Engineer: What is the target?

Analyst: A GIY-YIG nuclease family protein from Spongiibacteraceae, possibly a single domain of it.

Engineer: Here is its sequence: MTTDTRPWWVYVLLCRDGRTYTGMALNVEARYEAHLSGRGSLFTRINKPVCIVGARQFNTRTEAHREELALKKAGRYWVRRWCRTNPYTQLSSS

And the starting binder, a nanobody: QVQLQESGGGLVQAGGSLRLSCAASGRTDILHIMGWFRQAPGKEREFVAAILRITDITKYVDSVKGRFTISRDNSKNTVYLEMNSLKPEDTAVYYCGAGIPIPSGKRLRITMDYWGQGTQVTVSS

Backbone model:
Amino acid sequence: MTTDTRPWWVYVLLCRDGRTYTGMALNVEARYEAHLSGRGSLFTRINKPVCIVGARQFNTRTEAHREELALKKAGRYWVRRWCRTNPYTQLSSS
Amino acid sequence: QVQLQESGGGLVQAGGSLRLSCAASGRTDILHIMGWFRQAPGKEREFVAAILRITDITKYVDSVKGRFTISRDNSKNTVYLEMNSLKPEDTAVYYCGAGIPIPSGKRLRITMDYWGQGTQVTVSS
């Protein structure tokens, strides 16, 4: 029995109505593209994503899954704080 | 429909301070970026500062860093621009803007779909 040590990410998407979607993936960019094309989830098919606002890499799948579950149960202020401490994107004036 | 109302402009001596406010009304749940642009006479409108509503990450033009602070209140319908150490070159009409950013890779391009009418800031030497 071995622990999955591949570089799993937990990520958070901002969606058009201001709600967030939390997921996990080995490749966040590829997963985001799947969400954009409607192949990601029902939630993001109905409420199209705007951007990836936060992401964090974990040493094991178990650690990533635990964090994903915690974020899915959390209120939106905790999720916003998590994204602020684990930023994925920067604002650009140009 | 979204409406933006600026306030707080005025005349101030160099080295002084002003606080601009921008209250948003209408369908504010779709506004993901809010910020400030300014336009001096004879010049194009230029970016000053913006804040991403969900995470409070900010961006400033280099000329105002350390002097200006953008923030928002807990209601998330109002943004502020605290302007300190004002210089004559800060003289301009300041516009509040709001909209949905455009992603480009890991960058979110600041774009504004809605604008206020502007508030005059004049800094005398």

Where does it sit?

Analyst: No assay stands behind this; all structures and effects on binding are predicted. Numbering runs sequentially along each chain. The binder's CDR3 pairs backbone to backbone with the target strand from Gln90 to Ser92. CDR2 meets the target's Leu91 and the helix bearing Arg80 and Arg84, while CDR1 reaches its Leu14 and Arg16.

Engineer: I'll call the best design so far the template. Substitutions are the binder's, and contact partners the target's unless stated. Lys106 in CDR3 rests on Tyr88 and pairs with Gln90's backbone. Is Lys106Arg a predicted upgrade or downgrade?

Analyst: An upgrade, and the new template. Arginine keeps both contacts, and its flat guanidinium may suit the aromatic ring better. Binder Ile33 gains Leu91, while binder Ile54 loses a backbone hydrogen bond to Arg80.

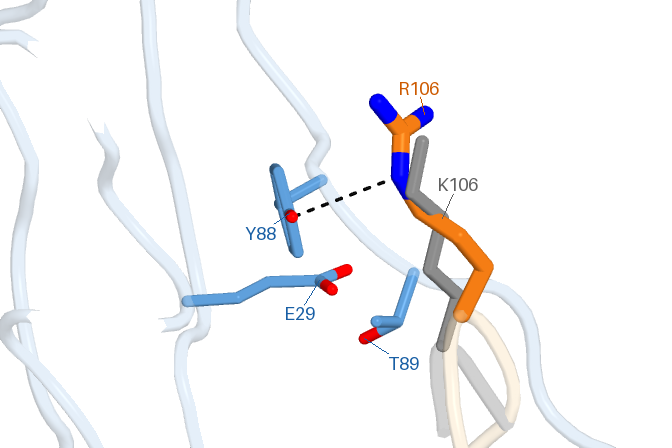
Lys106Arg near Glu29, Tyr88 and Thr89, with the old side chain gray, the new one orange and target residues blue. Each close-up shows one of several predicted models, with close polar atoms joined by dashes; the discussion ignores those that don't recur across predictions.

Engineer: Thr55 in CDR2 lies against Cys83, its backbone hydrogen-bonded to Arg84. Evaluate Thr55Lys: better, worse or equivalent?

Analyst: A far worse predicted binder, with no reliable placement on the target. A positive charge beside Arg80 and Arg84 is probably repelled.

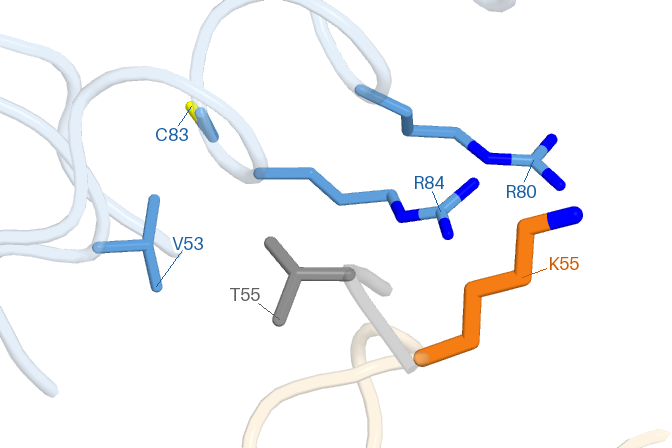
Thr55Lys with the target's Val53, Arg80, Cys83 and Arg84.

Engineer: Ile51 in CDR2 only grazes Leu91. True or false: Ile51Asp would outperform the template.

Analyst: False, it is predicted to underperform badly. Aspartate still grazes Leu91, but binder Thr55 loses Cys83 and Arg84, while binder Asp56 settles against Arg84. This position usually faces a nanobody's core, so a charge may unsettle the loop.

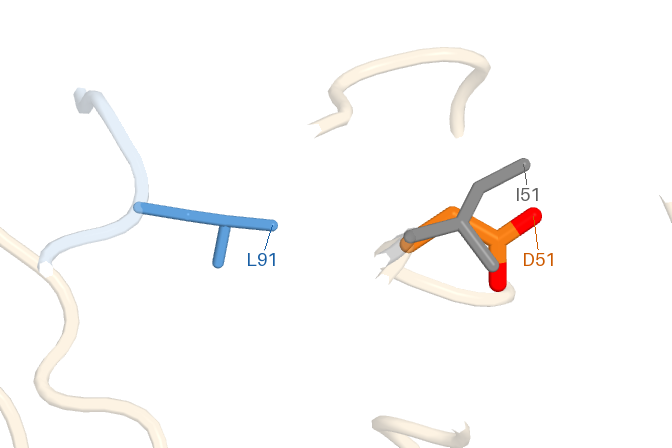
Ile51Asp with the target's Leu91.

Engineer: Leu52 in CDR2 lightly touches Val53 and Leu91. Does Leu52His improve binding?

Analyst: No, predicted binding is far worse, and no dependable complex emerges. A rigid, polar ring may fit poorly against these aliphatic side chains.

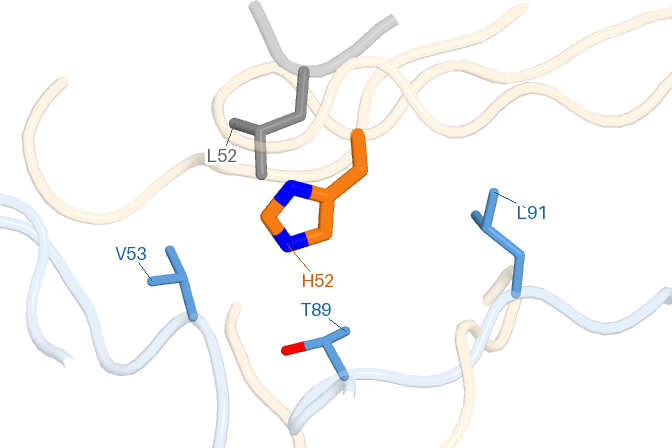
Leu52His with the target's Val53, Thr89 and Leu91.

Engineer: Ile54, also in CDR2, sits against Leu14 and Arg80. Is binding lost with Ile54Pro?

Analyst: Yes, predicted binding declines. Proline keeps both partners, and binder His32, Leu52 and Thr55 gain packing, but binder Ile100 leaves Val50. The constrained backbone may shift how the loops sit.

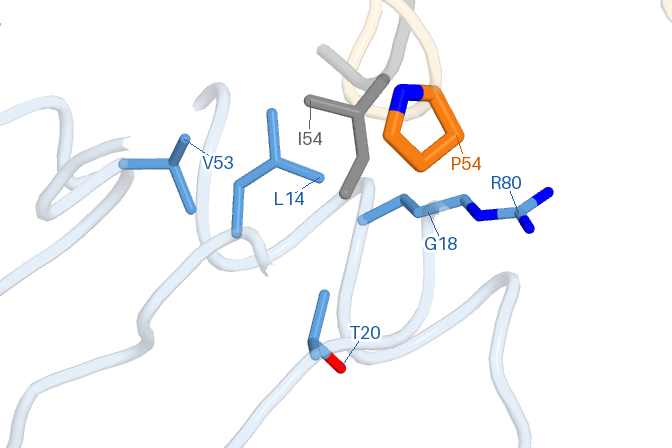
Ile54Pro with the target's Leu14, Val53 and Arg80.

Engineer: Pro101 in CDR3 rests on Val50. Is Pro101Phe an upgrade or a downgrade?

Analyst: A large predicted downgrade. Despite its size, phenylalanine hardly reaches Val50, and binder Ile100 loses it too. Proline probably shapes the loop for that contact.

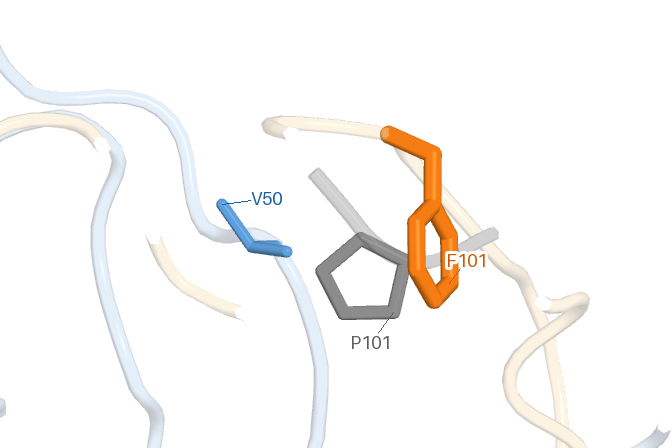
Pro101Phe with the target's Val50.

Engineer: Ile57 in CDR2 packs against Leu91, and Arg109 in CDR3 against Ser94. How does Ile57Asn/Arg109Lys rate?

Analyst: A better predicted binder, so it becomes the template. Asn57 just brushes Arg84 and Leu91, Lys109 brushes Ser92 and Ser94, and binder Ile33 loses Leu91. These lighter contacts don't explain the gain, and neither substitution can be credited alone.

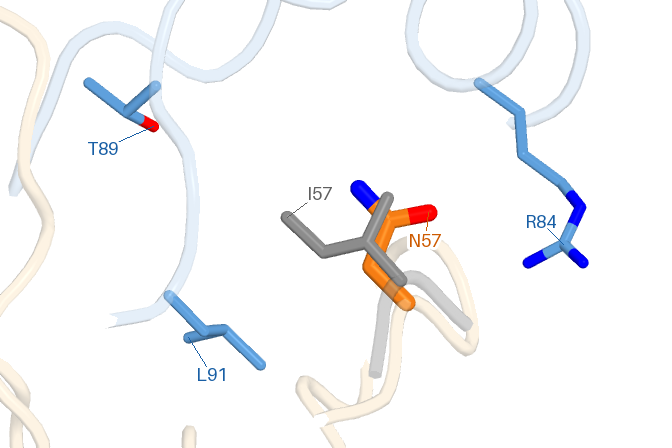
Ile57Asn with the target's Arg84, Thr89 and Leu91.

Engineer: Leu108 in CDR3 nestles among Cys51, Thr89 and Leu91, pairing with the backbones of Gln90 and Ser92. True or false: Leu108Met would beat the template.

Analyst: False, it is predicted to fall far short. Every contact persists, so the explanation isn't there. Perhaps branched leucine fills the space better than flexible methionine.

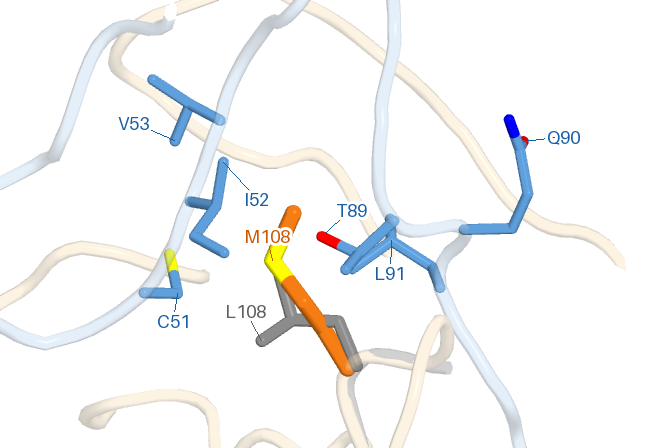
Leu108Met with the target's Cys51, Thr89, Gln90 and Leu91.

Engineer: Arg106 now lies on Tyr88, hydrogen-bonds to its backbone and pairs with Gln90. Does Arg106Thr improve binding?

Analyst: No, it makes predicted binding worse. The Gln90 pairing survives, but the hold on Tyr88 goes. Threonine is probably too short.

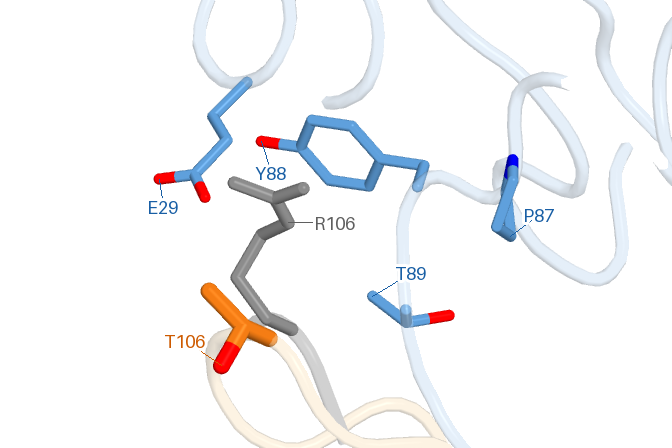
Arg106Thr with the target's Glu29, Tyr88 and Thr89.

Engineer: Thr55 packs against Cys83 and Arg84, with a backbone bond to the latter, and Lys109 skims Ser92 and Ser94. Is binding lost with Thr55Leu/Lys109Leu?

Analyst: No, predicted binding is preserved, and the template stays. Both leucines keep the old contacts, and binder Ile110 adds Ser93. Tolerating leucine at 55 suggests that lysine's trouble was charge more than bulk.

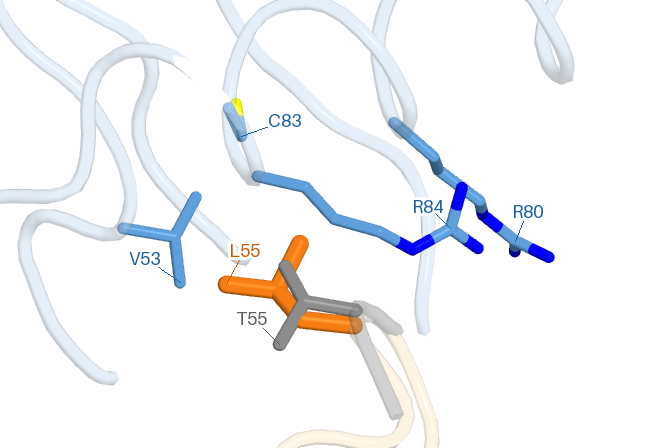
Thr55Leu with the target's Arg80, Cys83 and Arg84.

Engineer: Asp29 in CDR1 grazes Arg16, Asp17 and Gly18. Is Asp29Asn an upgrade or a downgrade?

Analyst: Neither; a predicted sideways move. Asparagine makes the same faint contacts, so the charge seems to matter little.

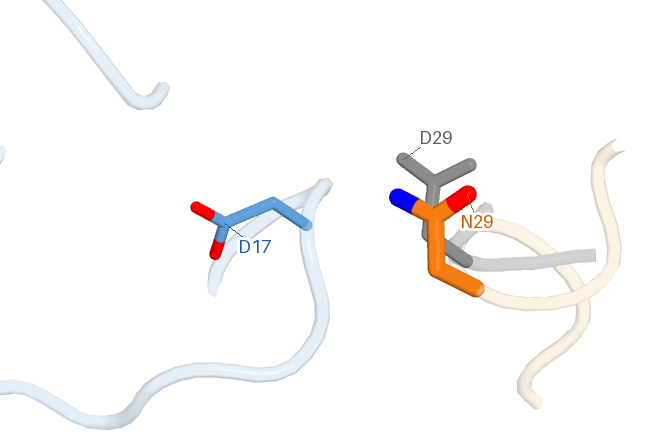
Asp29Asn with the target's Asp17.

Engineer: Leu52 brushes Leu91, while Arg106 holds Tyr88 and Gln90. Evaluate Leu52Arg/Arg106Tyr.

Analyst: A far worse predicted binder, without a trustworthy docking position. It puts charge by a hydrophobic patch and removes the arginine from Tyr88; either or both could be responsible.

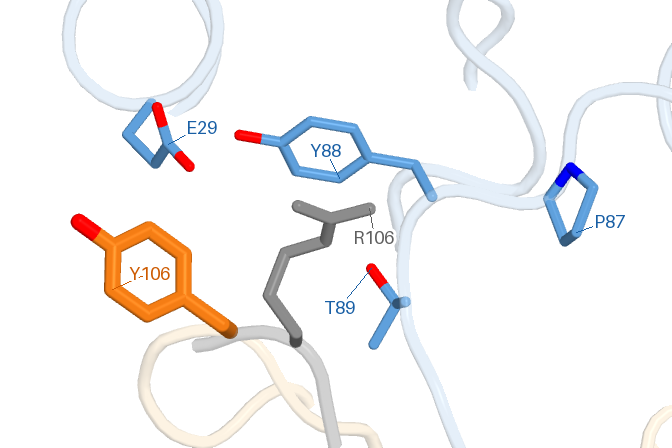
Arg106Tyr with the target's Glu29, Tyr88 and Thr89.

Engineer: Back to Leu108, among Cys51, Thr89 and Leu91. True or false: Leu108Asp would outperform the template.

Analyst: False, it is predicted to do far worse, and its placement is uncertain. Burying a short, charged side chain in this largely nonpolar spot is probably costly.

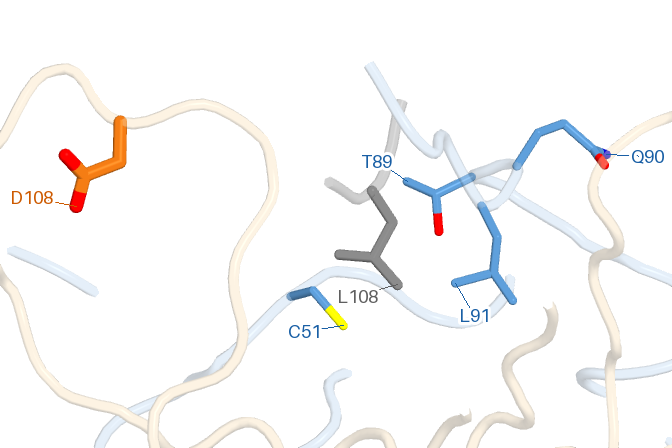
Leu108Asp, laid onto the template's pose, with the target's Cys51, Thr89, Gln90 and Leu91.

Engineer: Asp29 again, skimming Arg16, Asp17 and Gly18. Does Asp29Ser improve binding?

Analyst: No, it's roughly neutral in the prediction. Serine skims the same residues, suggesting a rim position that accepts various small polar side chains.

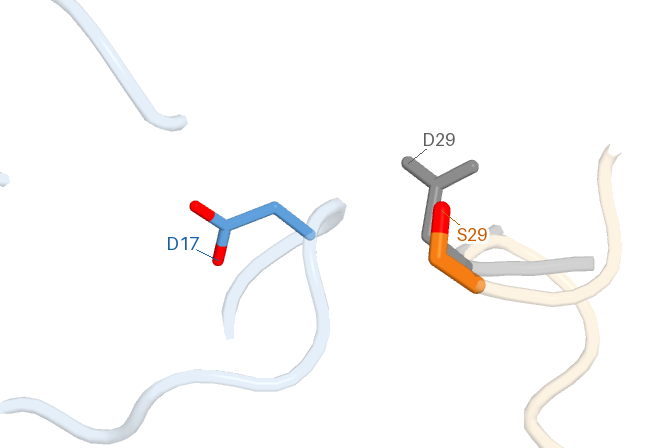
Asp29Ser with the target's Asp17.

Engineer: Leu52 has its light touch on Leu91. Is binding lost with Leu52Tyr?

Analyst: Yes, predicted binding declines sharply, and the mutant finds no convincing pose. As with histidine, there may be no room for a ring.

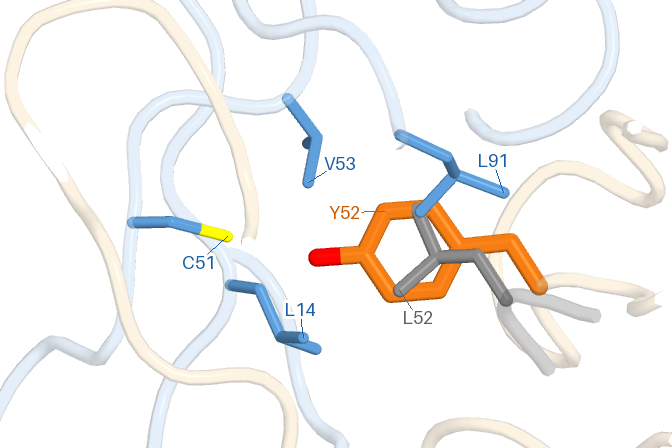
Leu52Tyr with the target's Leu14, Cys51, Val53 and Leu91.

Engineer: And Leu52Gly, removing that side chain from beside Leu91: upgrade or downgrade?

Analyst: A large predicted downgrade. Glycine stays marginally in touch with Leu91. Binder Ile33 and Asn57 close onto that residue, and Asn57 bonds to Thr89's backbone, but binder Thr55 loses its Arg84 bond. Leucine may support the loop more than its slight contact implies.

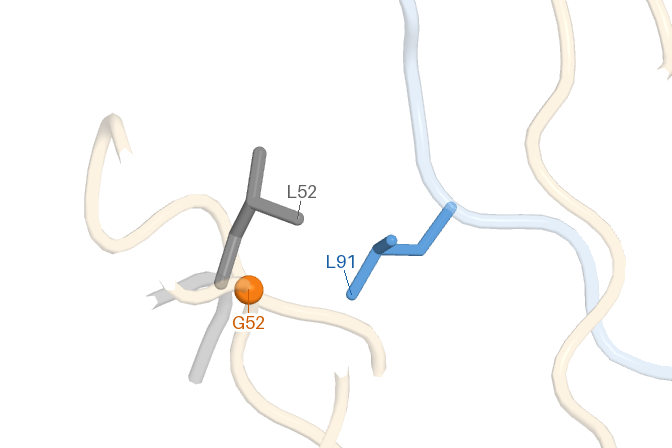
Leu52Gly with the target's Leu91.

Engineer: Gly105 in CDR3 hardly touches Glu29, Tyr88 and Thr89, and Leu52 still grazes Leu91. How does Leu52Met/Gly105Gln rate?

Analyst: A worse predicted binder. Met52 packs against Leu91, while Gln105 lies on Glu29 and Tyr32 and hydrogen-bonds to Glu33 and, through its backbone, Thr89. Other contacts appear too, but the binder's Thr55 loses its Arg84 bond, its Ile100 leaves Val50 and its Pro103 leaves Cys51. Position 52's history makes methionine a suspect, though this mutant can't separate the two.

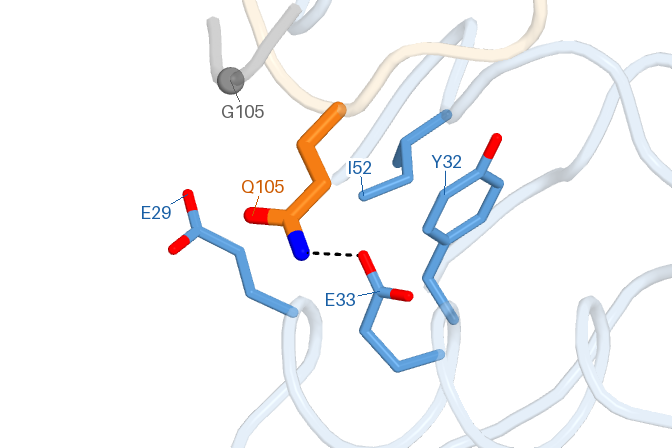
Gly105Gln, with the template laid onto the new pose, near the target's Glu29, Tyr32, Glu33 and Ile52.

Engineer: Take Gly105 alone, with those faint contacts. True or false: Gly105Pro would outperform the template.

Analyst: True, it is predicted to, and it becomes the template. Proline packs against Glu29, Tyr32 and the target's Ile52, making backbone hydrogen bonds with that Ile52 and Thr89. Binder Pro103 trades Cys51 for Leu36, Ile33 gains Leu91, and Asn57 bonds to Thr89's backbone. The binder's Thr55 bond and Ile100 packing disappear here too, so those losses needn't be decisive. Proline probably stiffens the loop in a shape that fits.

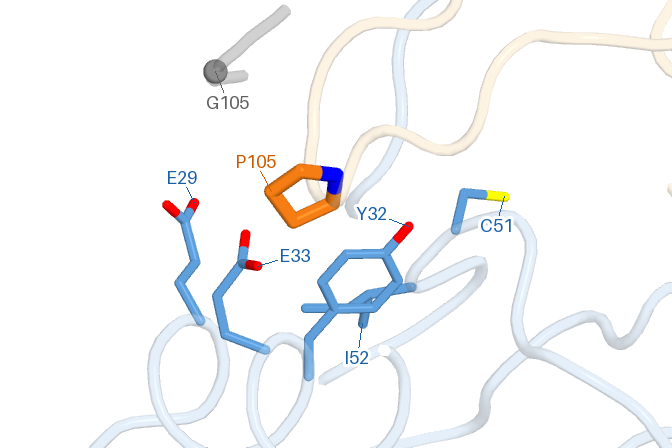
Gly105Pro, with the previous template laid onto the new pose, near the target's Glu29, Tyr32 and Ile52.

Engineer: Which design comes out best?

Analyst: The one carrying Ile57Asn/Gly105Pro/Lys106Arg/Arg109Lys. It is predicted to bind far better than the start, with a confidently modelled interface.

Its sequence is: QVQLQESGGGLVQAGGSLRLSCAASGRTDILHIMGWFRQAPGKEREFVAAILRITDNTKYVDSVKGRFTISRDNSKNTVYLEMNSLKPEDTAVYYCGAGIPIPSPRRLKITMDYWGQGTQVTVSS

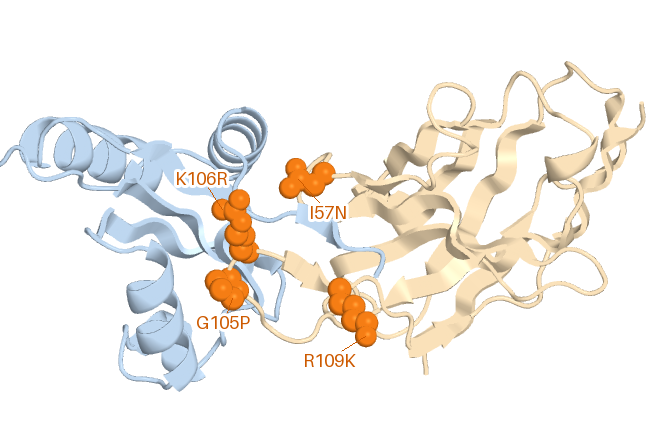
The final complex, with the target pale blue, the binder pale orange and the side chains that differ from the start as orange spheres.

Engineer: So what does this target want from a binder?

Analyst: The predictions favor a CDR3 that pairs with the target's Gln90 to Ser92 strand through binder positions 106, 108 and 110. They favor leucine at 108, arginine at 106 to cover the target's Tyr88, and prolines at 101 and 105, against its Val50 and Tyr32 respectively.

In CDR2, they favor keeping Ile51, Leu52 and Ile54, with an uncharged residue at 55. Asn57 and Lys109 are supported only as a pair, and position 29 accepts small polar residues.

They argue against charge at 51 or 108, lysine at 55 beside the target's arginines, rings or glycine at 52, proline at 54, phenylalanine at 101 and a short side chain at 106. At 108, even methionine is disfavored.